Designing a minibinder against a cupin domain protein

The target is a cupin domain-containing protein from Alphaproteobacteria, and the sequence used here may be a single domain of it.

Target sequence: MARTMRRGEARVLDLPGRIATEVASAATGASSSTVRLVEIAPGTTSRGPHLHDGFEEVIHVLEGTGVLRTDGGDHPLAPGDTALVPSGERHQTVNTGDVTLALFCVFPVADIRPGTREFESWDSA

Starting binder, 64 residues: FVVTPEADLLLYKLYLKGAIVDGGVDLDDPEAKELMAKLSPEVQAIVREYSKAAIARGRARKAQ

A model of the two together, with the target as the first chain:
């Protein structure tokens, strides 16, 4: 049965330099999707690189400007842009602007935690 | 206060294991206690301060 989620009802994750609002996932009854609204504060570099093993990530830019940093190079991000991060590719979303970098992030799995790996730095294996 | 890379990585690892309360990382979780014990007292203080502040922000949002 179809259902709606008010943004204020969604699970919020308050982590260094960013807020992630999980508007769709297994916690909301999804069987094969996760959607997060990610808001990255200007002037922060707190989160290190990470990857998603077993699934891709689609990142759509709602507001602000930044860079999608990868092992293969940097990709500029501006409002309306869409990035695809393949499974296993380390990446870091960096806010290079002076306003919030707001992202709409989609994952084709209902729970991203088992496949997500965090690295302290780009030098980490 | 400043969140060091080591403290930041621990906060994300605990998030990935689901140790979350009111939007912040739950340091009363048994696995969180085990991981915290391996850190220097300085890094532990940073993680505790961040976790406390994040939980307080989450509770304030819910009270509105």
């Amino acid at each position: 049965m179809a259902r709606t989620m008010r943004r204020g009802e969604a699970r919020v994750l308050d982590l260094p330099g960013r807020i992630a609002t999980e508007v769709a996932s297994a916690a909301t009854g999804a069987s094969s999707s996760t959607v997060r609204l990610v808001e990255i504060a200007p002037g922060t570099t707190s989160r290190g690189p990470h990857l998603h093993d077993g699934f891709e990530e689609v990142i759509h830019v709602l507001e602000g400007t930044g860079v999608l940093r990868t092992d293969g190079g940097d990709h500029p991000l501006a409002p309306g842009d869409t990035a695809l991060v393949p499974s296993g590719e380390r990446h870091q979303t960096v806010n290079t602007g002076d306003v919030t970098l707001a992202l709409f992030c989609v994952f084709p799995v209902a729970d991203i935690r088992p496949g997500t790996r965090e690295f302290e730095s780009w030098d980490s294996a | 206060f400043v969140v060091t890379p080591e403290a930041d990585l621990l906060l994300y690892k605990l998030y990935l294991k689901g140790a979350i309360v009111d939007g912040g990382v739950d340091l009363d979780d048994p696995e969180a206690k085990e991981l915290m014990a391996k850190l220097s007292p300085e890094v532990q203080a940073i993680v505790r301060e961040y976790s406390k502040a994040a939980i307080a922000r989450g509770r304030a949002r819910k009270a509105q």

The site is built mostly from strands and loops. It includes the target's Arg11 to Pro16, Arg18, Ile19, Arg36, Thr45 to Gly48, Asp111, Arg113 and Glu118 to Glu120. All structures and changes in binding below come from computation, not from experiment.

1. The first step puts tyrosine in place of the binder's Val3, and for binding to the target this is predicted to be beneficial. The starting binder cannot be placed reliably on the target, whereas the variant can, with its loop residue Tyr3 against target Thr45. The larger ring may provide a foothold beyond the reach of valine. Tyr3 is carried forward.

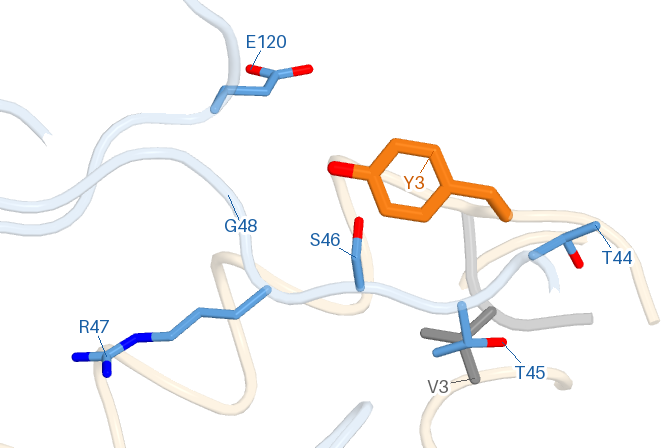
Tyrosine (orange) in place of Val3 (gray), with target residues including Thr45, Arg47 and Glu120 in blue. Only one of the repeated predictions is pictured each time, with dashes for its possible hydrogen bonds; the text goes by what most predictions agree on, which may be fewer bonds.

2. Carrying glutamate in place of Asp8, lysine in place of Leu9 and tyrosine in place of Leu16, the binder is predicted to be greatly impaired relative to the best design so far. These first-helix residues had all touched the target: Asp8 at Pro16, Leu9 along Glu118 to Glu120, and Leu16 at Arg113, Thr116 and Glu118. No reliable complex remains to show which mutation is responsible, and all are dropped.

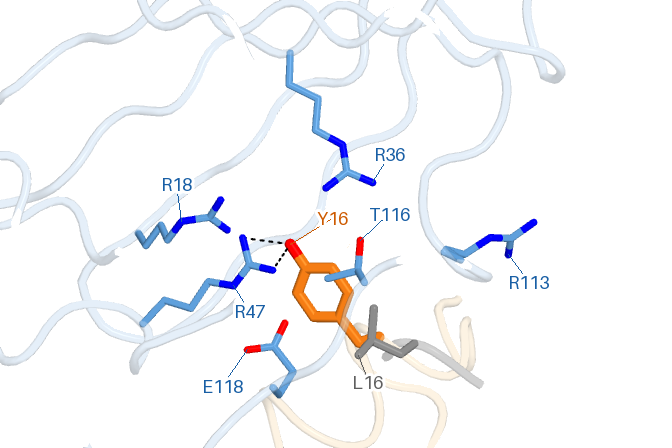
Tyrosine in place of Leu16, with target Arg113, Thr116 and Glu118.

3. If tryptophan in place of Phe1, valine in place of Tyr3 and phenylalanine in place of Tyr12 are engineered into this binder, the target is expected to find it a far looser partner. Its placement becomes uncertain. Phe1 had no lasting contact, but valine undoes the first step. In the first helix, Tyr12 had hydrogen-bonded to the backbone of target Pro16, and phenylalanine lacks its hydroxyl. Either loss could matter, and nothing is kept.

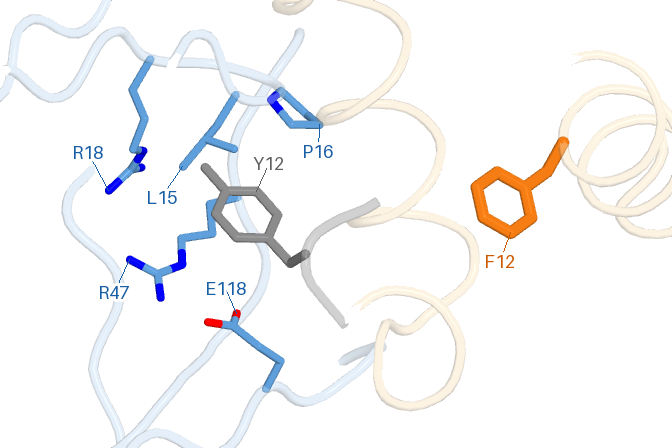
Phenylalanine in place of Tyr12, with target Leu15, Pro16, Arg47 and Glu118.

4. Phenylalanine in place of Tyr3, arginine in place of Pro5 and glutamate in place of Asp8 on the binder: predicted binding is far down against the best design so far. The old residues rested on target Thr45, Glu120 and Pro16, respectively. Arginine might seem a natural partner for that glutamate, but the variant finds no dependable position and the cause cannot be singled out. It is discarded.

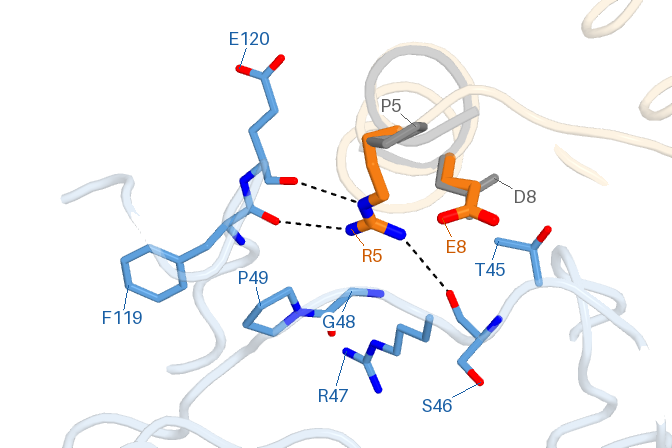
Arginine in place of Pro5 and glutamate in place of Asp8, with target Arg47, Phe119 and Glu120.

5. For binding to the target, glutamate in place of Asp8, glutamate in place of Tyr12 and aspartate in place of Leu16 are together predicted to be beneficial. The first helix now forms salt bridges: Glu8 with target Arg18, Glu12 with target Arg18, Arg36 and Arg113, and Asp16 with target Arg113. The binder shifts, bringing its Tyr3 onto target Pro16, Arg47 and Gly48 and taking its Leu9 off target Phe119 and Glu120. Pairing acids with arginines probably outweighs both the lost packing and the closeness of Glu8 to target Glu118. All three mutations are kept.

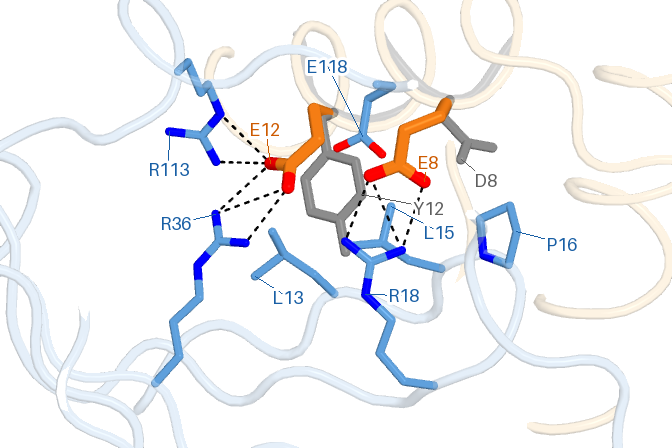
Glutamates in place of Tyr12 and Asp8, with target Arg18, Arg36, Arg113 and Glu118.

6. Carrying isoleucine in place of Val21 and histidine in place of Tyr50, the binder is improved in predicted binding over the best design so far. Loop position 21 has no lasting target contact with either residue. In the third helix, Tyr50 lay only against target Pro16, while His50 also touches target Leu15 and hydrogen-bonds to the side chain and backbone of target Asp14. These bonds may explain the gain, though this step alone cannot separate the mutations. Both are kept.

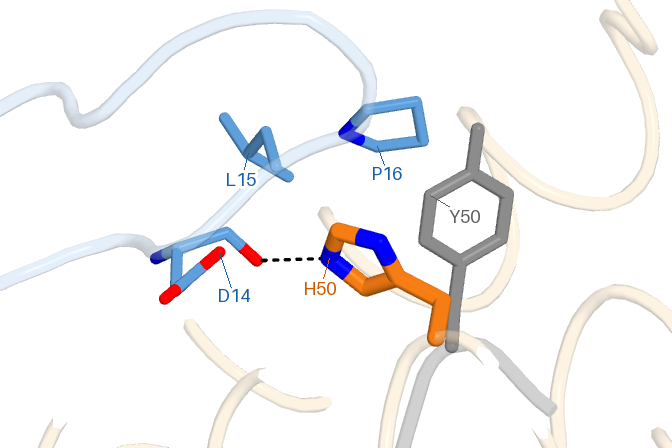
Histidine in place of Tyr50, with target Asp14, Leu15 and Pro16.

7. If the binder takes tyrosine in place of Phe1 and leucine in place of Arg57, the target is predicted to find it a much looser partner. Tyr1 settles against target Thr45, which Phe1 only grazed. However, Arg57 in the third helix had a salt bridge to target Asp14, and uncharged leucine merely brushes that residue. The missing charge pair is the likelier cause, and neither mutation is kept.

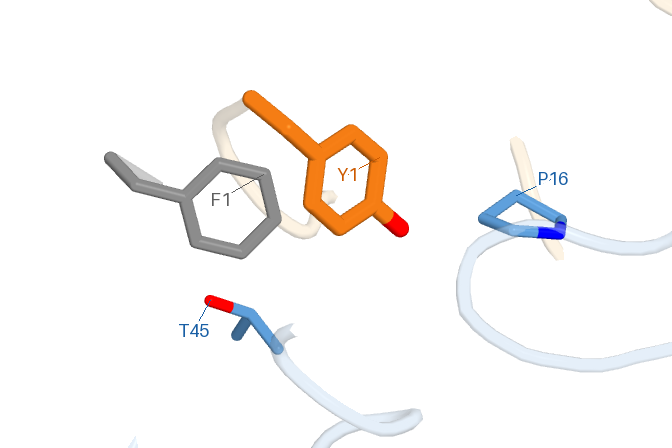
Tyrosine in place of Phe1, with target Pro16 and Thr45.

8. Serine in place of Pro5 on the binder: computed binding is sharply down against the best design so far. Early in the first helix, proline lay across target Glu118, Phe119 and Glu120. Serine hydrogen-bonds to Glu120 but retains packing only with Glu118, and the binder's Glu12 loses its packing against target Arg113. New hydrogen bonds apparently cannot replace the rigid, nonpolar ring. Pro5 stays.

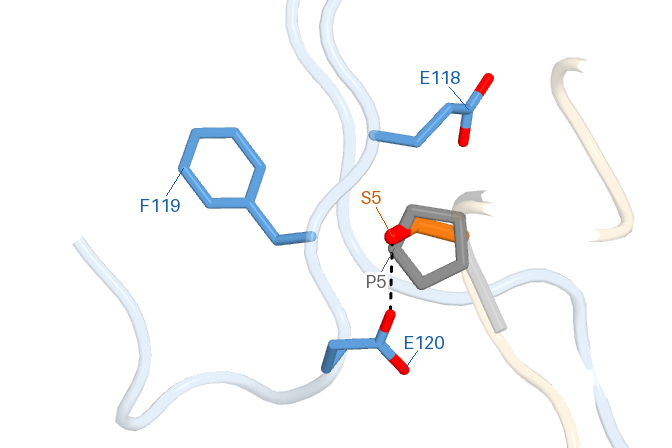
Serine in place of Pro5, with target Glu118, Phe119 and Glu120.

9. For binding to the target, serine in place of Pro5 with glutamine in place of Lys13 is predicted to be detrimental. Serine again trades packing for hydrogen bonds to target Glu120. The loss is smaller than with serine alone, although first-helix position 13 has no persistent contact. Removing a positive charge may suit an arginine-rich site, but the pair is not retained.

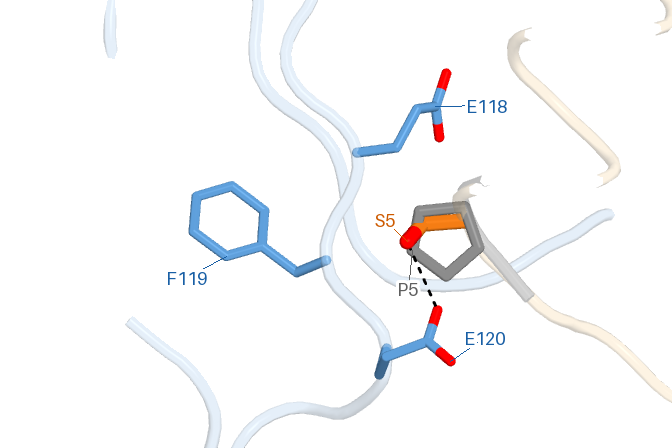
Serine in place of Pro5, beside the target's Glu118 to Glu120.

10. Carrying lysine in place of Tyr3, tryptophan in place of Glu12 and valine in place of Tyr15, the binder is modelled as severely impaired, and it shifts on the target. Lys3 gives up tyrosine's contacts with target Arg47, Gly48 and Glu118. Trp12 finds packing but cannot form salt bridges. Val15, in the first helix, still touches target Leu13 and Leu15 but loses hydrogen bonds to target Arg11 and Asp14. Each loss could contribute, and the set is dropped.

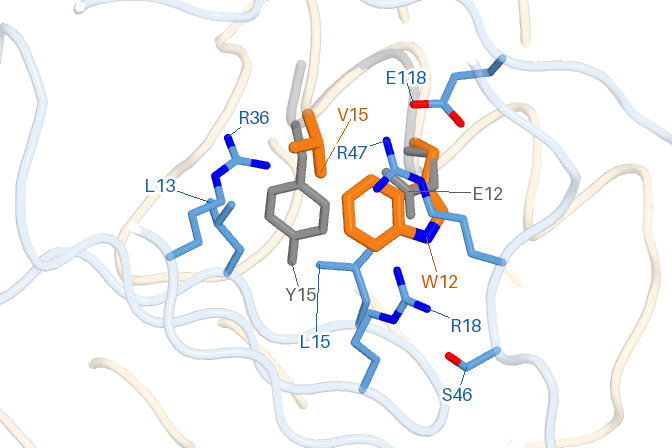
Tryptophan in place of Glu12 and valine in place of Tyr15, with target Leu13, Leu15, Arg18 and Arg47.

11. If glutamate is engineered in place of the binder's Leu39, the target is expected to find it a far looser partner. Neither residue at this loop position holds on to the target, so direct contacts do not explain the result. Yet the binder moves, and its Tyr3 loses target Arg47, Gly48 and the hydrogen bond to target Glu118. Perhaps leucine supports the binder's own fold in a way a charged residue cannot. Leu39 stays.

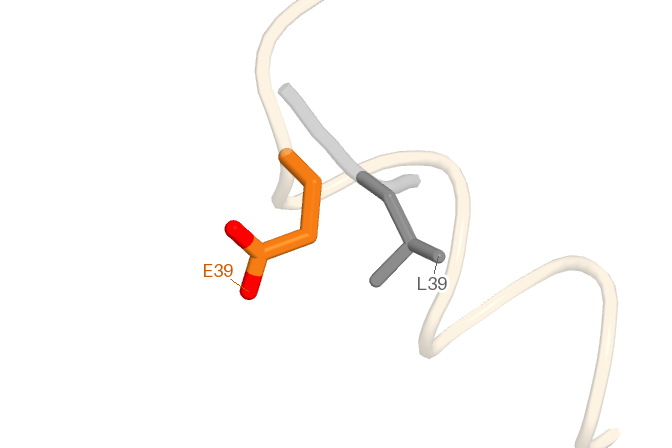
Glutamate in place of Leu39, with no target residue near enough to be drawn.

12. Leucine in place of Ile20 and phenylalanine in place of Ile46 on the binder: predicted binding falls steeply. Loop residue Ile20 lay against target Arg11, which the differently branched leucine only skims. Phe46 in the third helix gains a contact with target Pro16, so an added contact does not guarantee improvement. Poorer loop packing or crowding by the ring could be responsible, and both mutations are dropped.

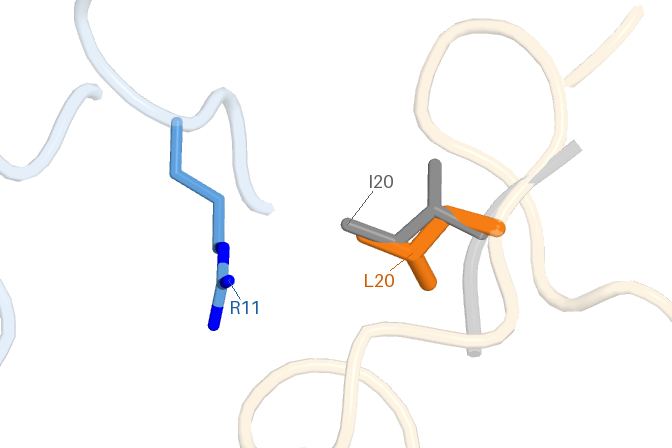
Leucine in place of Ile20, with target Arg11.

13. For binding to the target, tyrosine in place of Leu11 is predicted to be strongly detrimental. Either side chain reaches target Pro16 from the first helix, but with tyrosine the binder's Ile20 leaves target Arg11 and its His50 leaves target Leu15. The bulkier ring may wedge nearby surfaces apart. Leu11 stays.

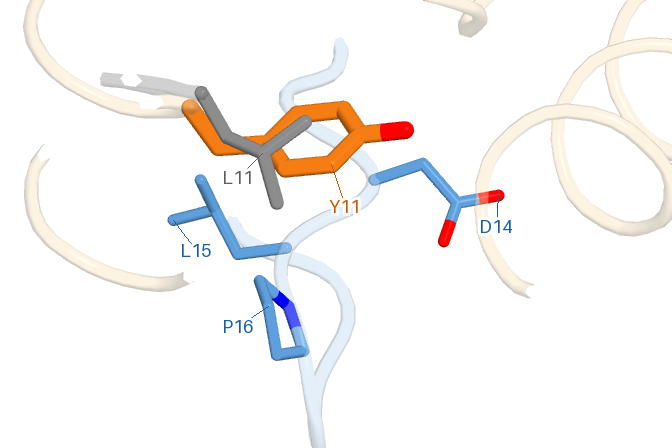
Tyrosine in place of Leu11, with target Asp14, Leu15 and Pro16.

14. Carrying leucine in place of Glu12, the binder is greatly impaired in predicted binding relative to the best design so far. Leucine touches target Leu15 and Glu118, but the salt bridges to target Arg18, Arg36 and Arg113 vanish, and the binder's Pro5 and Glu8 lose packing too. This single mutation is the clearest evidence that the arginine cluster favors a negative charge here. Glu12 stays.

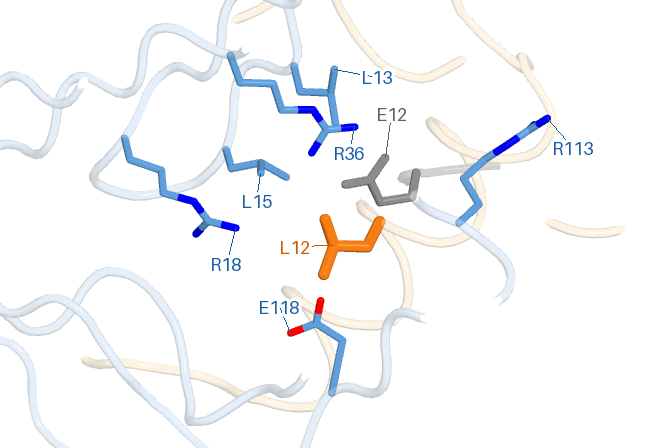
Leucine in place of Glu12, with target Leu15, Arg18, Arg36 and Arg113.

15. If the binder takes histidine in place of Glu8 and glutamine in place of Leu11, the target is predicted to find it a much looser partner. No trustworthy complex emerges. Histidine lacks the negative charge that paired with target Arg18, and glutamine puts a polar group where leucine met target Pro16. Either could be costly, and neither is kept.

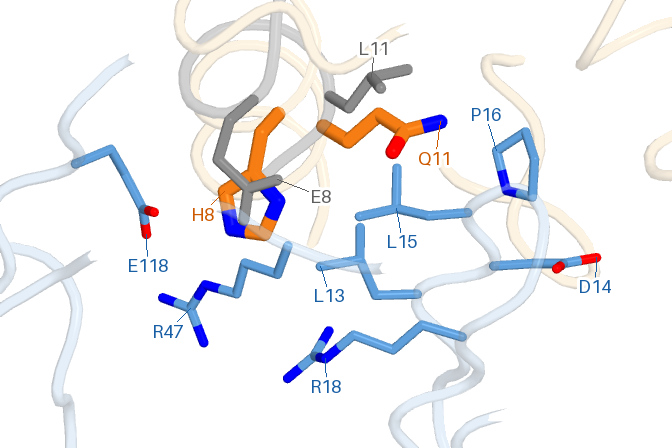
Histidine in place of Glu8 and glutamine in place of Leu11, with target Pro16, Arg18 and Glu118.

16. Serine in place of Pro5, arginine in place of Lys33 and phenylalanine in place of Ile46 on the binder: modelled binding is down against the best design so far. Ser5 makes the same trade as before, Phe46 reaches target Pro16, and position 33 in the second helix has no lasting contact. Losing proline probably accounts for the decline, though why it is milder than in step 8 is unclear. The set is discarded.

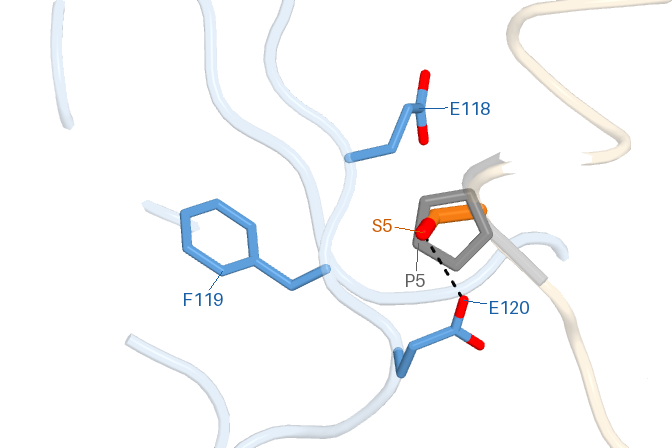
Serine in place of Pro5, shown with target Glu118, Phe119 and Glu120.

17. For binding to the target, tyrosine in place of His50 is predicted to be detrimental. Tyrosine still contacts target Asp14, Leu15 and Pro16 and hydrogen-bonds to the aspartate side chain, but it bonds to the backbone of target Leu15 instead of Asp14. This reversal isolates position 50 and supports histidine's part in step 6, perhaps because its smaller ring fits better. His50 stays.

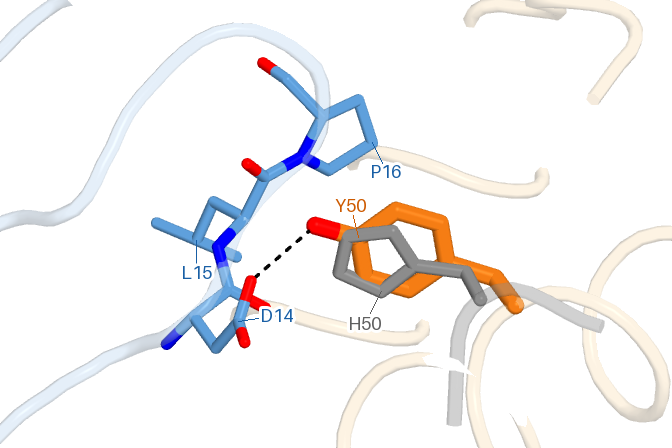
Tyrosine in place of His50, with target Asp14, Leu15 and Pro16.

18. Carrying asparagine in place of Tyr15 and tyrosine in place of His50, the binder is predicted to be severely impaired, and it can no longer be positioned with confidence. Tyr50 alone cost less, which points to position 15 for the further loss. Asparagine is probably too small and polar to replace a ring that covered target Leu13 to Leu15 and hydrogen-bonded to that strand's backbone. Neither mutation is kept.

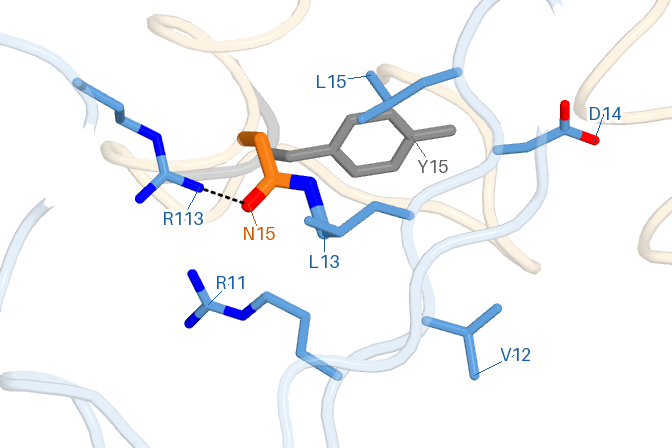
Asparagine in place of Tyr15, with target Arg11 to Leu15 and Arg113.

19. If serine in place of Pro5, valine in place of Ala32 and phenylalanine in place of Ile46 are engineered into this binder, the target is expected to find it a far looser partner. Ser5 touches only target Glu118, now without hydrogen bonds. Phe46 meets target Pro16, while second-helix Val32 makes no lasting contact. The binder's Tyr3 also loses its bond to target Glu118, and its Ile20 leaves target Arg11. These losses plausibly add up, and the set is dropped.

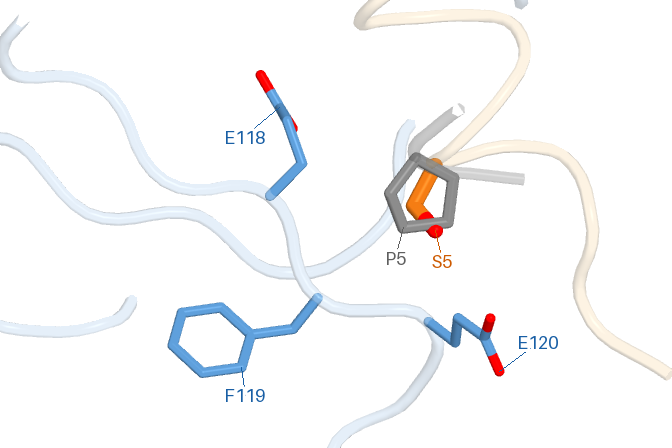
Serine in place of Pro5, alongside the target's Glu118 to Glu120.

The best design overall is the one from step 6, which is predicted to bind far better than the start. Its mutations give it Tyr3, Glu8, Glu12, Asp16, Ile21 and His50.

Final binder: FVYTPEAELLLEKLYDKGAIIDGGVDLDDPEAKELMAKLSPEVQAIVREHSKAAIARGRARKAQ

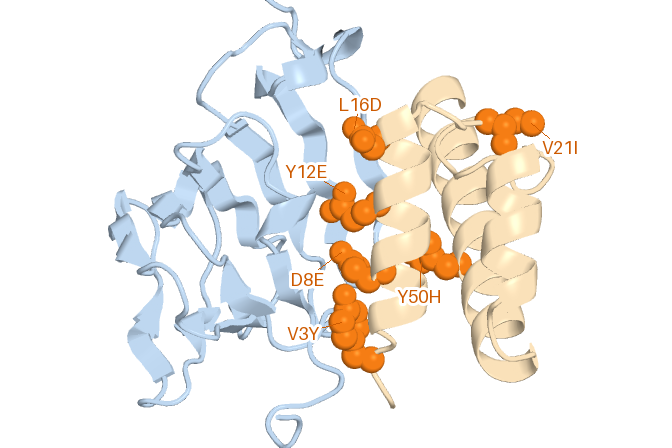
The final complex, with the target in pale blue, the binder in pale orange and side chains that differ from the start as orange spheres.

The predictions favor a binder whose first helix presents acids to the target's arginines. Glu12, facing target Arg18, Arg36 and Arg113, has the strongest support. Glu8 and Asp16 add salt bridges, though neither is tested alone. Along the target's Arg11 to Pro16, the favored binder residues are a moderately sized nonpolar leucine at 11, a tyrosine that both packs and hydrogen-bonds at 15, and probably isoleucine at 20. Target Asp14 appears best served by a hydrogen-bonding histidine at 50 and a positive arginine at 57. Near the binder's amino terminus, rings are favored: tyrosine at 3 against target Arg47, Gly48 and Glu118, and proline at 5 against target Glu118 to Glu120.

The same predictions argue against a nonpolar replacement for the binder's Glu12, a bulky ring at 11, a small side chain at 15, or trading the packing of Pro5 for serine's hydrogen bonds. They also warn against an acid in place of Leu39, even though that residue lies away from the interface.